# Nanobody design against an Acinetobacter thioredoxin family protein

Target sequence: MSEITVLTLDNFSSAIRGEDHLDEQIAIIFFSASWCQPCKNMKLVFQKAVENMSGSKVNFGIVDIAQSPNLAQQYGIKSVPSIAIFKASELVKVIAGETTFSHLMDEFKQVFNEVR

Starting nanobody (VHH): DVQLQESGGGSVQAGGSLTLSCTASGLVFSIYMAGWYRQAPGKERELIATIYDDGSTKYKDSVQGRFIITRDNTGDNTKSTVTLQMNRLKPEDTAVYYCNTFSKRSLEWTWGQGTRVTVSS

In silico complex, binder last:
Amino acid sequence: MSEITVLTLDNFSSAIRGEDHLDEQIAIIFFSASWCQPCKNMKLVFQKAVENMSGSKVNFGIVDIAQSPNLAQQYGIKSVPSIAIFKASELVKVIAGETTFSHLMDEFKQVFNEVR
Amino acid sequence: DVQLQESGGGSVQAGGSLTLSCTASGLVFSIYMAGWYRQAPGKERELIATIYDDGSTKYKDSVQGRFIITRDNTGDNTKSTVTLQMNRLKPEDTAVYYCNTFSKRSLEWTWGQGTRVTVSS
């Protein structure tokens, strides 16, 4: 139902670009480490947010920083947990650290309302 | 919590060798992984070697077999040195080299200032 794709160098560009014929794609990427307790807490919040966006045309992904440390550095992610929001393959916002479900949904809503 | 100081850069002829060092000070037992990146003029910074706290390593294909990353995991807990041995250097290895570390305590990356390597033919 709700799908969060595990991202590495092999599929990251496709996730943030989307299909070739689309003018604009939103991708929301969770940078995490499996052993990191704040990341485990934030994963639950992220999963809830993804479920509340079922049917949207947003690509959701997760990056394991141990498997793909270069992705964090390529996009200037300085810490985990972090959520990075892309529009049309460009990073538009980073939400660093743990946050609440309601705050996360407010941040997503702001990004969606700026799409025209 | 961790501070980094890089050294060992310089000029060398093609086919030569250089050793880069990255001395980490502070809470060095918290370092989960360390890496070496490089950035050639007009290019994006690229990860070339990573070493993890269990001693395992990963390399970019372009340096595999020529570069060796190591970390001193012995001694006291105030300093650790991450070393990049660079052998059979080529002009395309010319770049600024950066070390970084990731702390499992602060959950943040820390970068060095960079050290320049020039390989002339």

The site on this Acinetobacter thioredoxin family protein comprised loop residues Trp35, Cys36, Ile65 to Gln67 and Ile77 to Val80, and helical residues Pro38, Pro69, Asn70, Ala72 and Gln73. Numbering runs sequentially along each chain rather than following an antibody scheme. All structures and binding effects came from computation, not from measurement. Each mutant was built on and compared with the current lead, initially the starting nanobody, and all substitutions were in the binder.

Mutant 1 combined Tyr32→Leu, Tyr52→Phe and Leu107→Tyr. Tyr32 (CDR1) had rested on target Trp35 and Ala66, and Tyr52 (CDR2) had hydrogen-bonded to the Ala66 backbone. Leu107 (CDR3) had covered target Trp35, Cys36 and Pro38 and made a backbone hydrogen bond with Val80. In the prediction, this variant looked like a far worse binder than the current lead. No reliable binding mode emerged, so the contacts could not identify a cause.

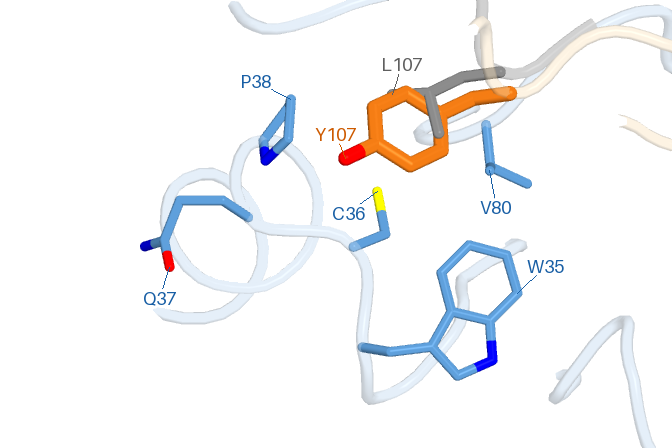
Leu107→Tyr near target Trp35, Cys36, Pro38 and Val80, with the old side chain gray, the new one orange and target residues blue. The close-ups each come from a single predicted structure, whose polar contacts are dashed; the text counts only contacts that most of the models share.

Mutant 2 carried Lys58→His in CDR2, with Leu107→Asp and Glu108→Asp in CDR3. Leu107 had lain against the target's Trp35 patch, while Lys58 had only grazed target Ala66 and Gln67, and Glu108 target Lys78 and Ser79. Our model suggested that the combination hindered recognition of the target. The new contacts were uncertain, but a carboxylate at 107 may have been costly to bury on a nonpolar surface.

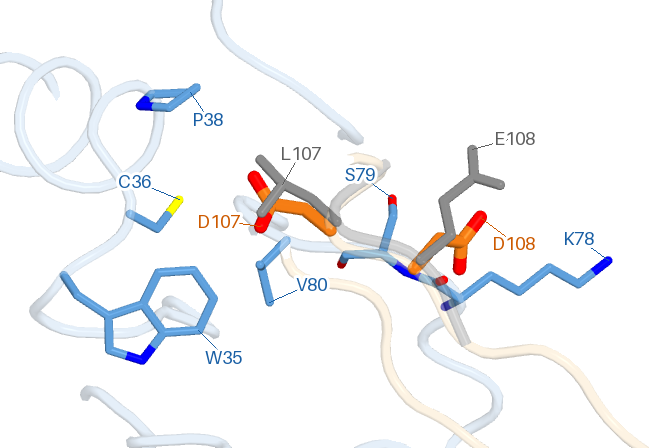
Leu107→Asp and Glu108→Asp, laid onto the earlier design's pose, near target Trp35, Pro38, Lys78 and Ser79.

Mutant 3 introduced Tyr32→Phe, removing the hydroxyl from the ring that touched target Trp35 and Ala66. With this substitution, predicted binding improved, and the mutant became the current lead. Phe32 met the same two residues. The ring probably supplied the useful packing, while the hydroxyl may have been shielded from water without gaining a partner.

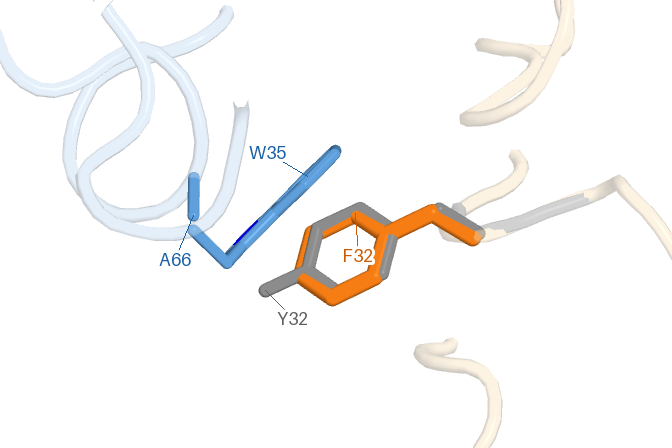
Tyr32→Phe beside target Trp35 and Ala66.

Mutant 4 made the substitution Phe29→Ser at a CDR1 position with no lasting target contact. Carrying it, the binder was expected to attach more firmly, and Ser29 joined Phe32 in the current lead. Serine made no consistent contact either, so the interface did not explain the gain. An effect on CDR1 shape was one possibility.

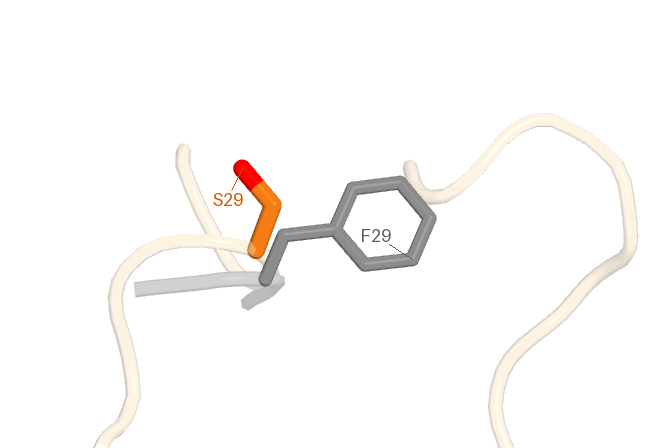
Phe29→Ser, with no target residue close enough to be drawn.

Mutant 5 combined Tyr52→Ile, Phe102→Tyr and Trp109→Phe. Tyr52 had bonded to target Ala66, and Phe102 (CDR3) had sat against target Trp35, Ile65 and Val80. Trp109 (CDR3) had spanned target Ile65, Ala72, Gln73 and Ile77 to Val80, pairing its backbone with that of Lys78. The modelled variant looked like a much poorer binder than the current lead. It could not be placed reliably. Losing a hydrogen bond at 52 or pushing a hydroxyl into nonpolar surroundings at 102 could have contributed.

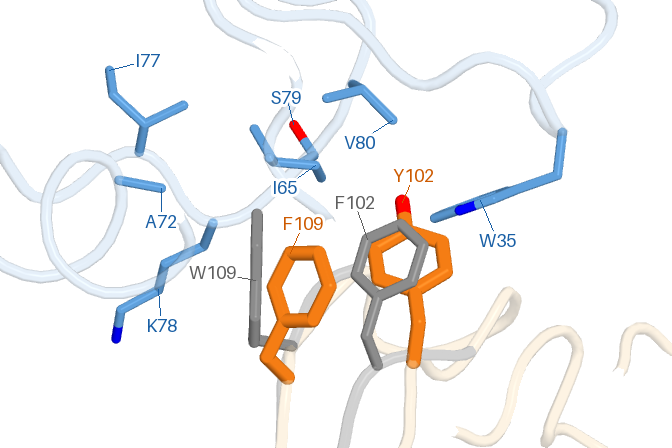
Trp109→Phe and Phe102→Tyr near target Trp35, Ile65, Ala72, Lys78 and Val80.

Mutant 6 altered CDR3 with Asn100→Lys, Phe102→Val and Glu108→Gln. Phe102 had bridged target Trp35, Ile65 and Val80, whereas Asn100 had merely brushed target Gln73, and Glu108 target Lys78 and Ser79. The model suggested that these substitutions severely hindered recognition. The bound arrangement was unresolved. Valine may have been too short to fill the ring's space, although its effect was not isolated.

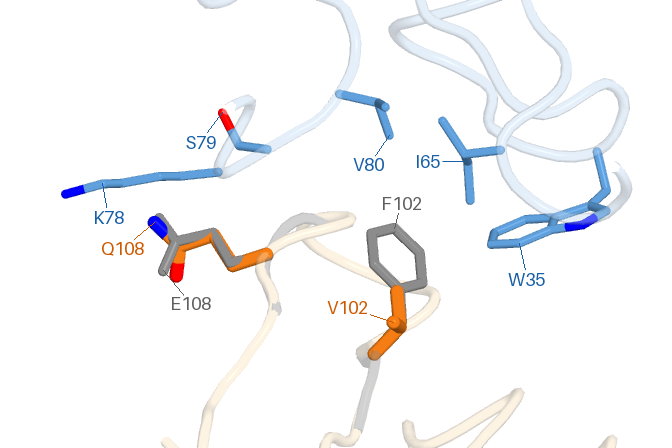
Phe102→Val and Glu108→Gln, laid onto the earlier design's pose, near target Trp35, Ile65, Lys78, Ser79 and Val80.

Mutant 7 carried Phe32→Met, Tyr52→Gln and Leu107→Lys. Phe32 and Leu107 had both leaned on target Trp35, and Tyr52 had bonded to target Ala66. When these substitutions entered the current lead, computed binding was greatly weakened. No dependable complex was obtained. Removing an aromatic neighbour of target Trp35 while bringing a charge beside it plausibly disrupted the hydrophobic packing.

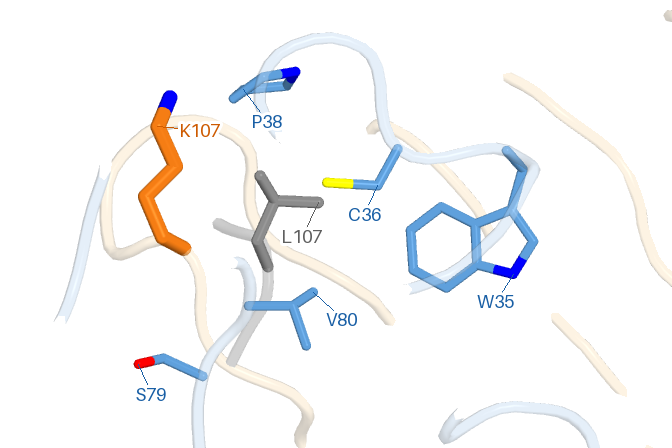
Leu107→Lys near target Trp35, Cys36, Pro38 and Val80.

Mutant 8 combined Phe32→Tyr, Lys104→Ser and Trp109→Phe. Phe32 and Lys104 (CDR3) had touched target Trp35, and Trp109 had covered the surface around target Ile65 and Lys78. With these substitutions, the binder was predicted to attach less firmly. Tyr32 and Ser104 still reached target Trp35. Phe109 kept its backbone bond and its packing with target Ile65, Ala72, Gln73 and Lys78, but lost Ile77, Ser79 and Val80. Reversing mutant 3 probably contributed, and the parts played by the other substitutions remained unclear.

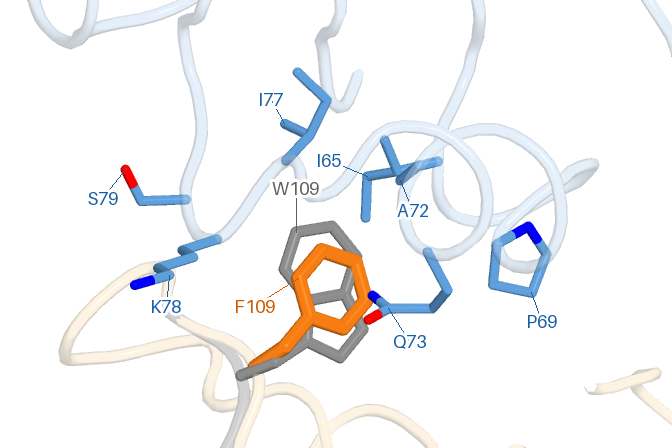
Trp109→Phe near target Ile65, Ala72, Gln73 and Lys78.

Mutant 9 introduced Trp109→Leu alone, replacing the indole that stretched across target Ile65, Ala72, Gln73 and Ile77 to Val80. The variant was predicted to be a far worse binder than the current lead. Its position on the target was uncertain, but the result suggested that a smaller, branched side chain could not stand in for a flat aromatic face.

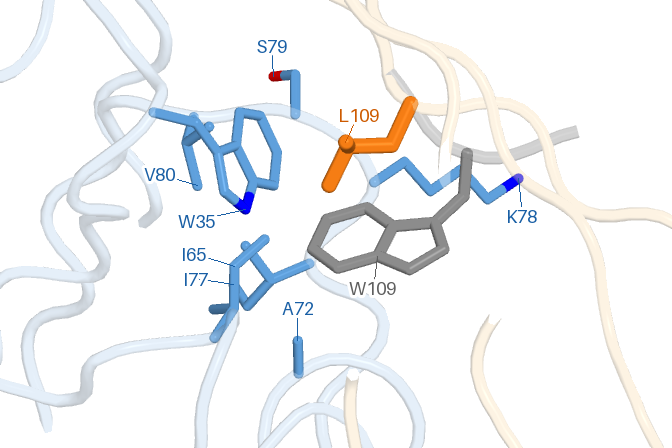
Trp109→Leu near target Ile65, Ala72 and Ile77 to Val80.

Mutant 10 carried Asn100→Ser, shortening a residue that had only skimmed target Gln73. Our model suggested that recognition was essentially unaffected, and the current lead was retained. Ser100 had no persistent target contact, while binder Arg45 now met target Gln73 and binder Glu108 settled against target Ser79. These peripheral changes apparently mattered little overall.

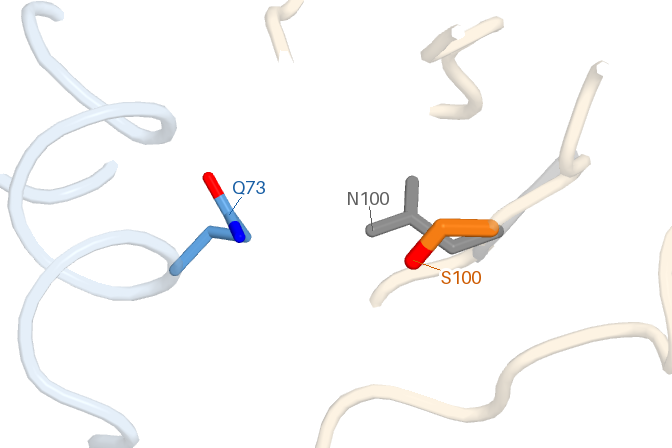
Asn100→Ser beside target Gln73.

Mutant 11 introduced Tyr52→Met, where tyrosine had both pressed against target Ala66 and hydrogen-bonded to its backbone. With this substitution in the current lead, predicted binding was sharply weakened. Met52 still touched target Ala66 but made no hydrogen bond. Binder Met33 also lost contact with target Ala66, as did binder Trp109 with target Val80. The bond may therefore have helped seat the wider interface.

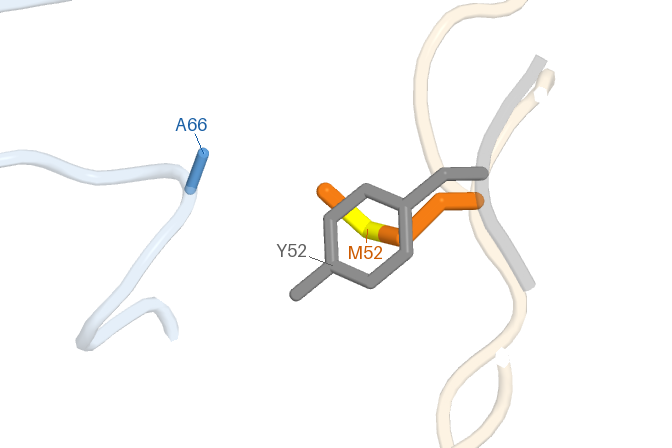
Tyr52→Met beside target Ala66.

Mutant 12 made the substitution Leu107→Phe, at the position covering target Trp35, Cys36, Pro38 and Val80. The binder was expected to attach with about equal firmness, and the substitution was not carried forward. Phe107 preserved those contacts and the backbone bond to target Val80, although binder Tyr52 lost its packing against target Ala66. The patch seemed to accept either large nonpolar side chain.

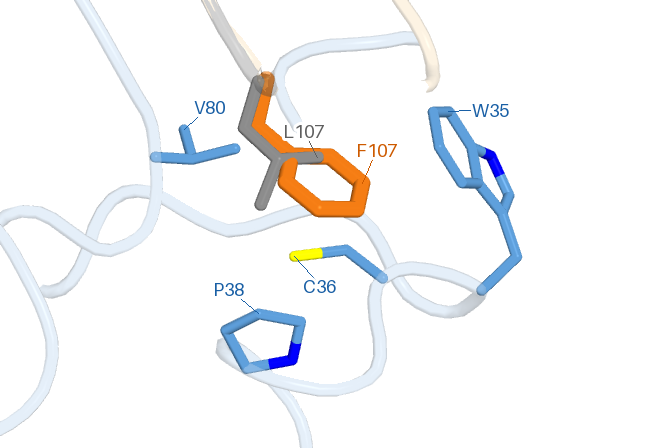
Leu107→Phe near target Trp35, Cys36, Pro38 and Val80.

Mutant 13 altered CDR2 with Tyr52→Lys, Asp53→Ser and Lys58→Thr. Tyr52 had engaged target Ala66, Asp53 had lacked a regular partner, and Lys58 had grazed target Gln67. In the model, this variant looked like a worse binder than the current lead. Lys52 hydrogen-bonded to the target Ala66 backbone without packing there, Ser53 and Thr58 made no sustained contact, and binder Glu108 gained packing with target Ser79. Keeping the bond may explain why the loss was smaller than with methionine, although the accompanying substitutions clouded that comparison.

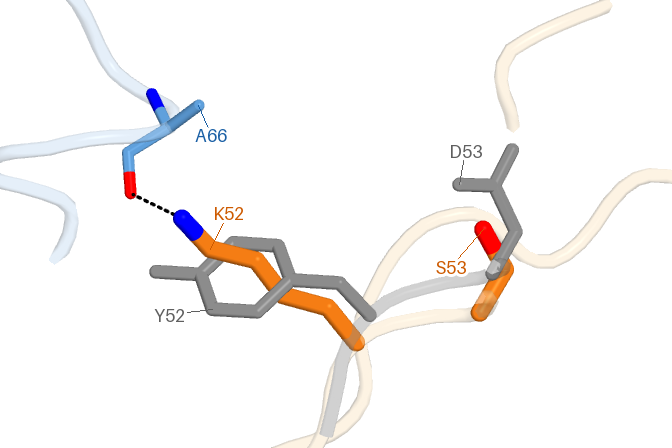
Tyr52→Lys and Asp53→Ser near target Ala66.

Mutant 14 introduced Leu107→Val, shortening the side chain that lay over target Trp35, Cys36, Pro38 and Val80. Our model suggested that this strongly hindered recognition. No trustworthy contacts could be assigned. Since phenylalanine had been tolerated, valine probably lacked the reach, or its branching near the main chain disturbed the backbone bond to target Val80.

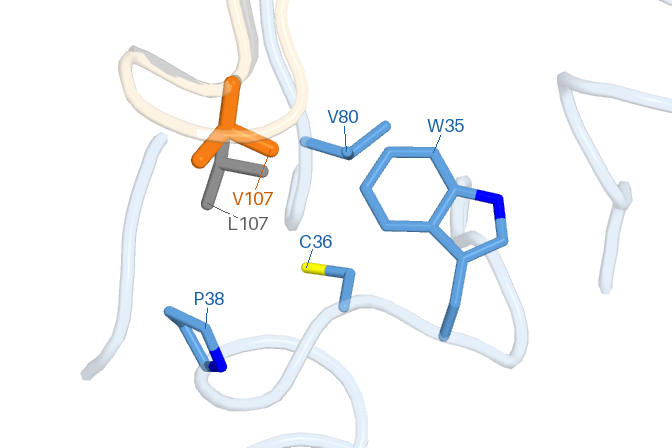
Leu107→Val near target Trp35, Cys36, Pro38 and Val80.

Mutant 15 carried Glu108→Pro, at a residue in only glancing contact with target Lys78 and Ser79. When it was introduced, computed binding was greatly weakened. The complex was poorly defined. Binder residues 107 and 109 had both made backbone hydrogen bonds to the target, so proline's restricted geometry between them may have distorted that pairing.

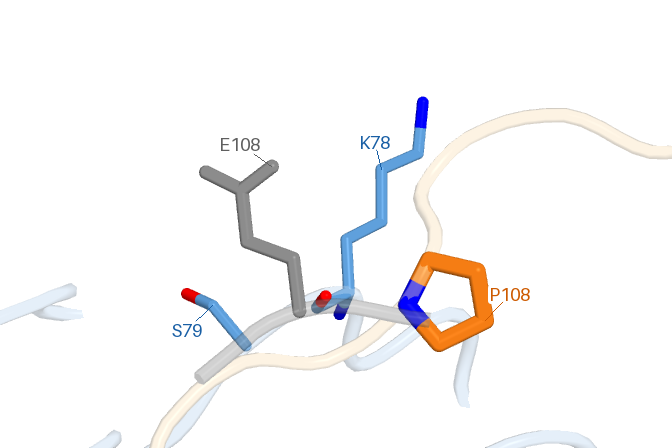
Glu108→Pro, laid onto the earlier design's pose, beside target Lys78 and Ser79.

Mutant 16 combined Asn100→Ser, Arg105→Ser and Trp109→Phe in CDR3. Asn100 had brushed target Gln73, Arg105 had made no lasting contact, and Trp109 had covered target Ile65, Ala72, Gln73 and Ile77 to Val80. Carrying all three, the binder was predicted to attach more firmly, and it became the current lead. Phe109 lay against target Ile65, Pro69, Ala72 and Lys78 and kept the backbone bond. Neither serine engaged the target steadily. Binder Arg45 gained contact with target Gln73, and binder Tyr52 kept its bond to target Ala66 but lost its packing. No single substitution could be credited: Ser100 alone had been neutral, Phe109 had appeared in unfavourable combinations, and Ser105 was never tested separately.

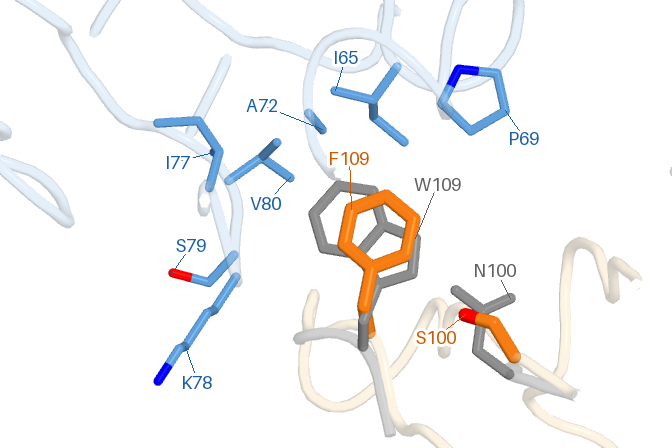
Trp109→Phe and Asn100→Ser, with target Ile65, Pro69, Ala72 and Lys78.

Mutant 17 introduced Met33→Trp in CDR1, where methionine had nestled against target Ile65, Ala66 and Pro69. The modelled variant looked like a far worse binder than the current lead. It had no reliable placement, but a rigid indole was probably too bulky for a space that suited a slender, flexible chain.

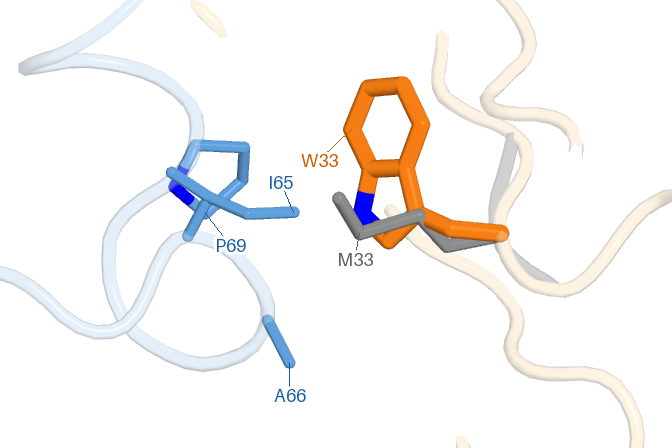
Met33→Trp near target Ile65, Ala66 and Pro69.

Mutant 18 carried Met33→Lys, Lys58→Asn and Phe102→Leu. Met33 had touched target Ile65, Ala66 and Pro69, Phe102 had touched target Trp35, Ile65 and Val80, and Lys58 had just reached target Gln67. Our model suggested that the combination severely hindered recognition. The new contacts could not be established. A buried charge at 33 and a missing ring at 102 were both plausible causes.

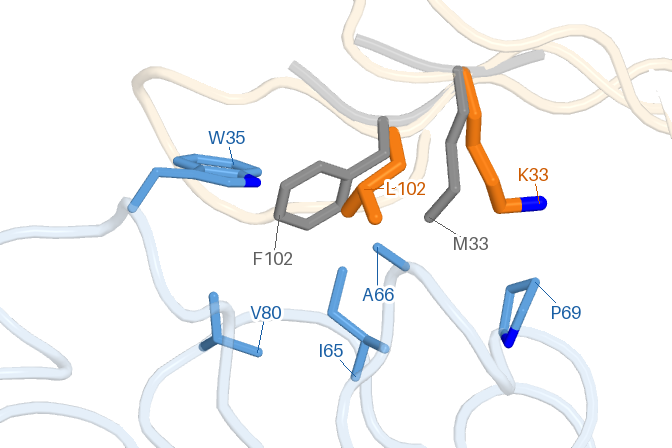
Met33→Lys and Phe102→Leu, laid onto the earlier design's pose, near target Trp35, Ile65, Ala66, Pro69 and Val80.

The best design overall was mutant 16, which carried Phe29→Ser, Tyr32→Phe, Asn100→Ser, Arg105→Ser and Trp109→Phe. It was predicted to bind far better than the starting nanobody, and its interface was modelled with confidence.

Final sequence: DVQLQESGGGSVQAGGSLTLSCTASGLVSSIFMAGWYRQAPGKERELIATIYDDGSTKYKDSVQGRFIITRDNTGDNTKSTVTLQMNRLKPEDTAVYYCSTFSKSSLEFTWGQGTRVTVSS

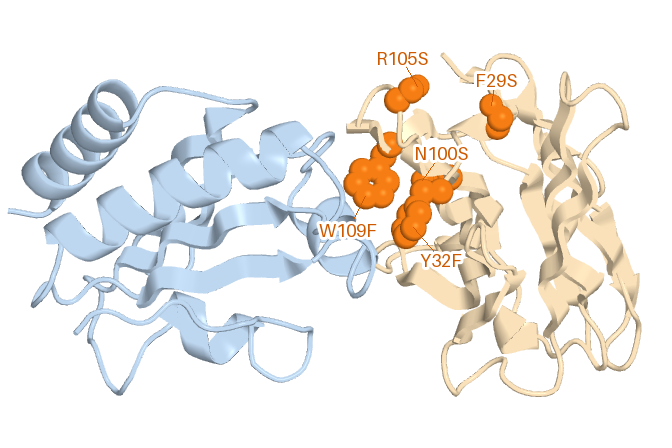
The final complex, with the target pale blue, the binder pale orange and side chains that differ from the start as orange spheres.

The predictions favoured a binder that covered the target's hydrophobic surface around Trp35, Ile65 and Val80. On the binder, that meant phenylalanine over tyrosine at 32, leucine or phenylalanine at 107, and an aromatic ring at 109, where phenylalanine's success depended on the accompanying substitutions. Met33 and Phe102 were best retained, although 102 was varied only in combinations. The favoured designs also hydrogen-bonded to the target's backbone, through Tyr52 to target Ala66 and through the main chain at 107 and 109 to target Val80 and Lys78. Binder Lys104 added contact with target Trp35, while framework Tyr37, Arg45 and Trp111 met target Gln73, and framework Leu47 met target Asn70. Away from the contacts, serine was preferred to phenylalanine at 29.

Single substitutions argued against tryptophan at 33, methionine at 52, valine at 107, proline at 108 and leucine at 109. Charges at 33 or 107 also looked best avoided, though that evidence came only from combinations. Hydrophobicity alone was not enough in these predictions, which appeared to favour side chains of the right reach and shape around intact hydrogen bonds.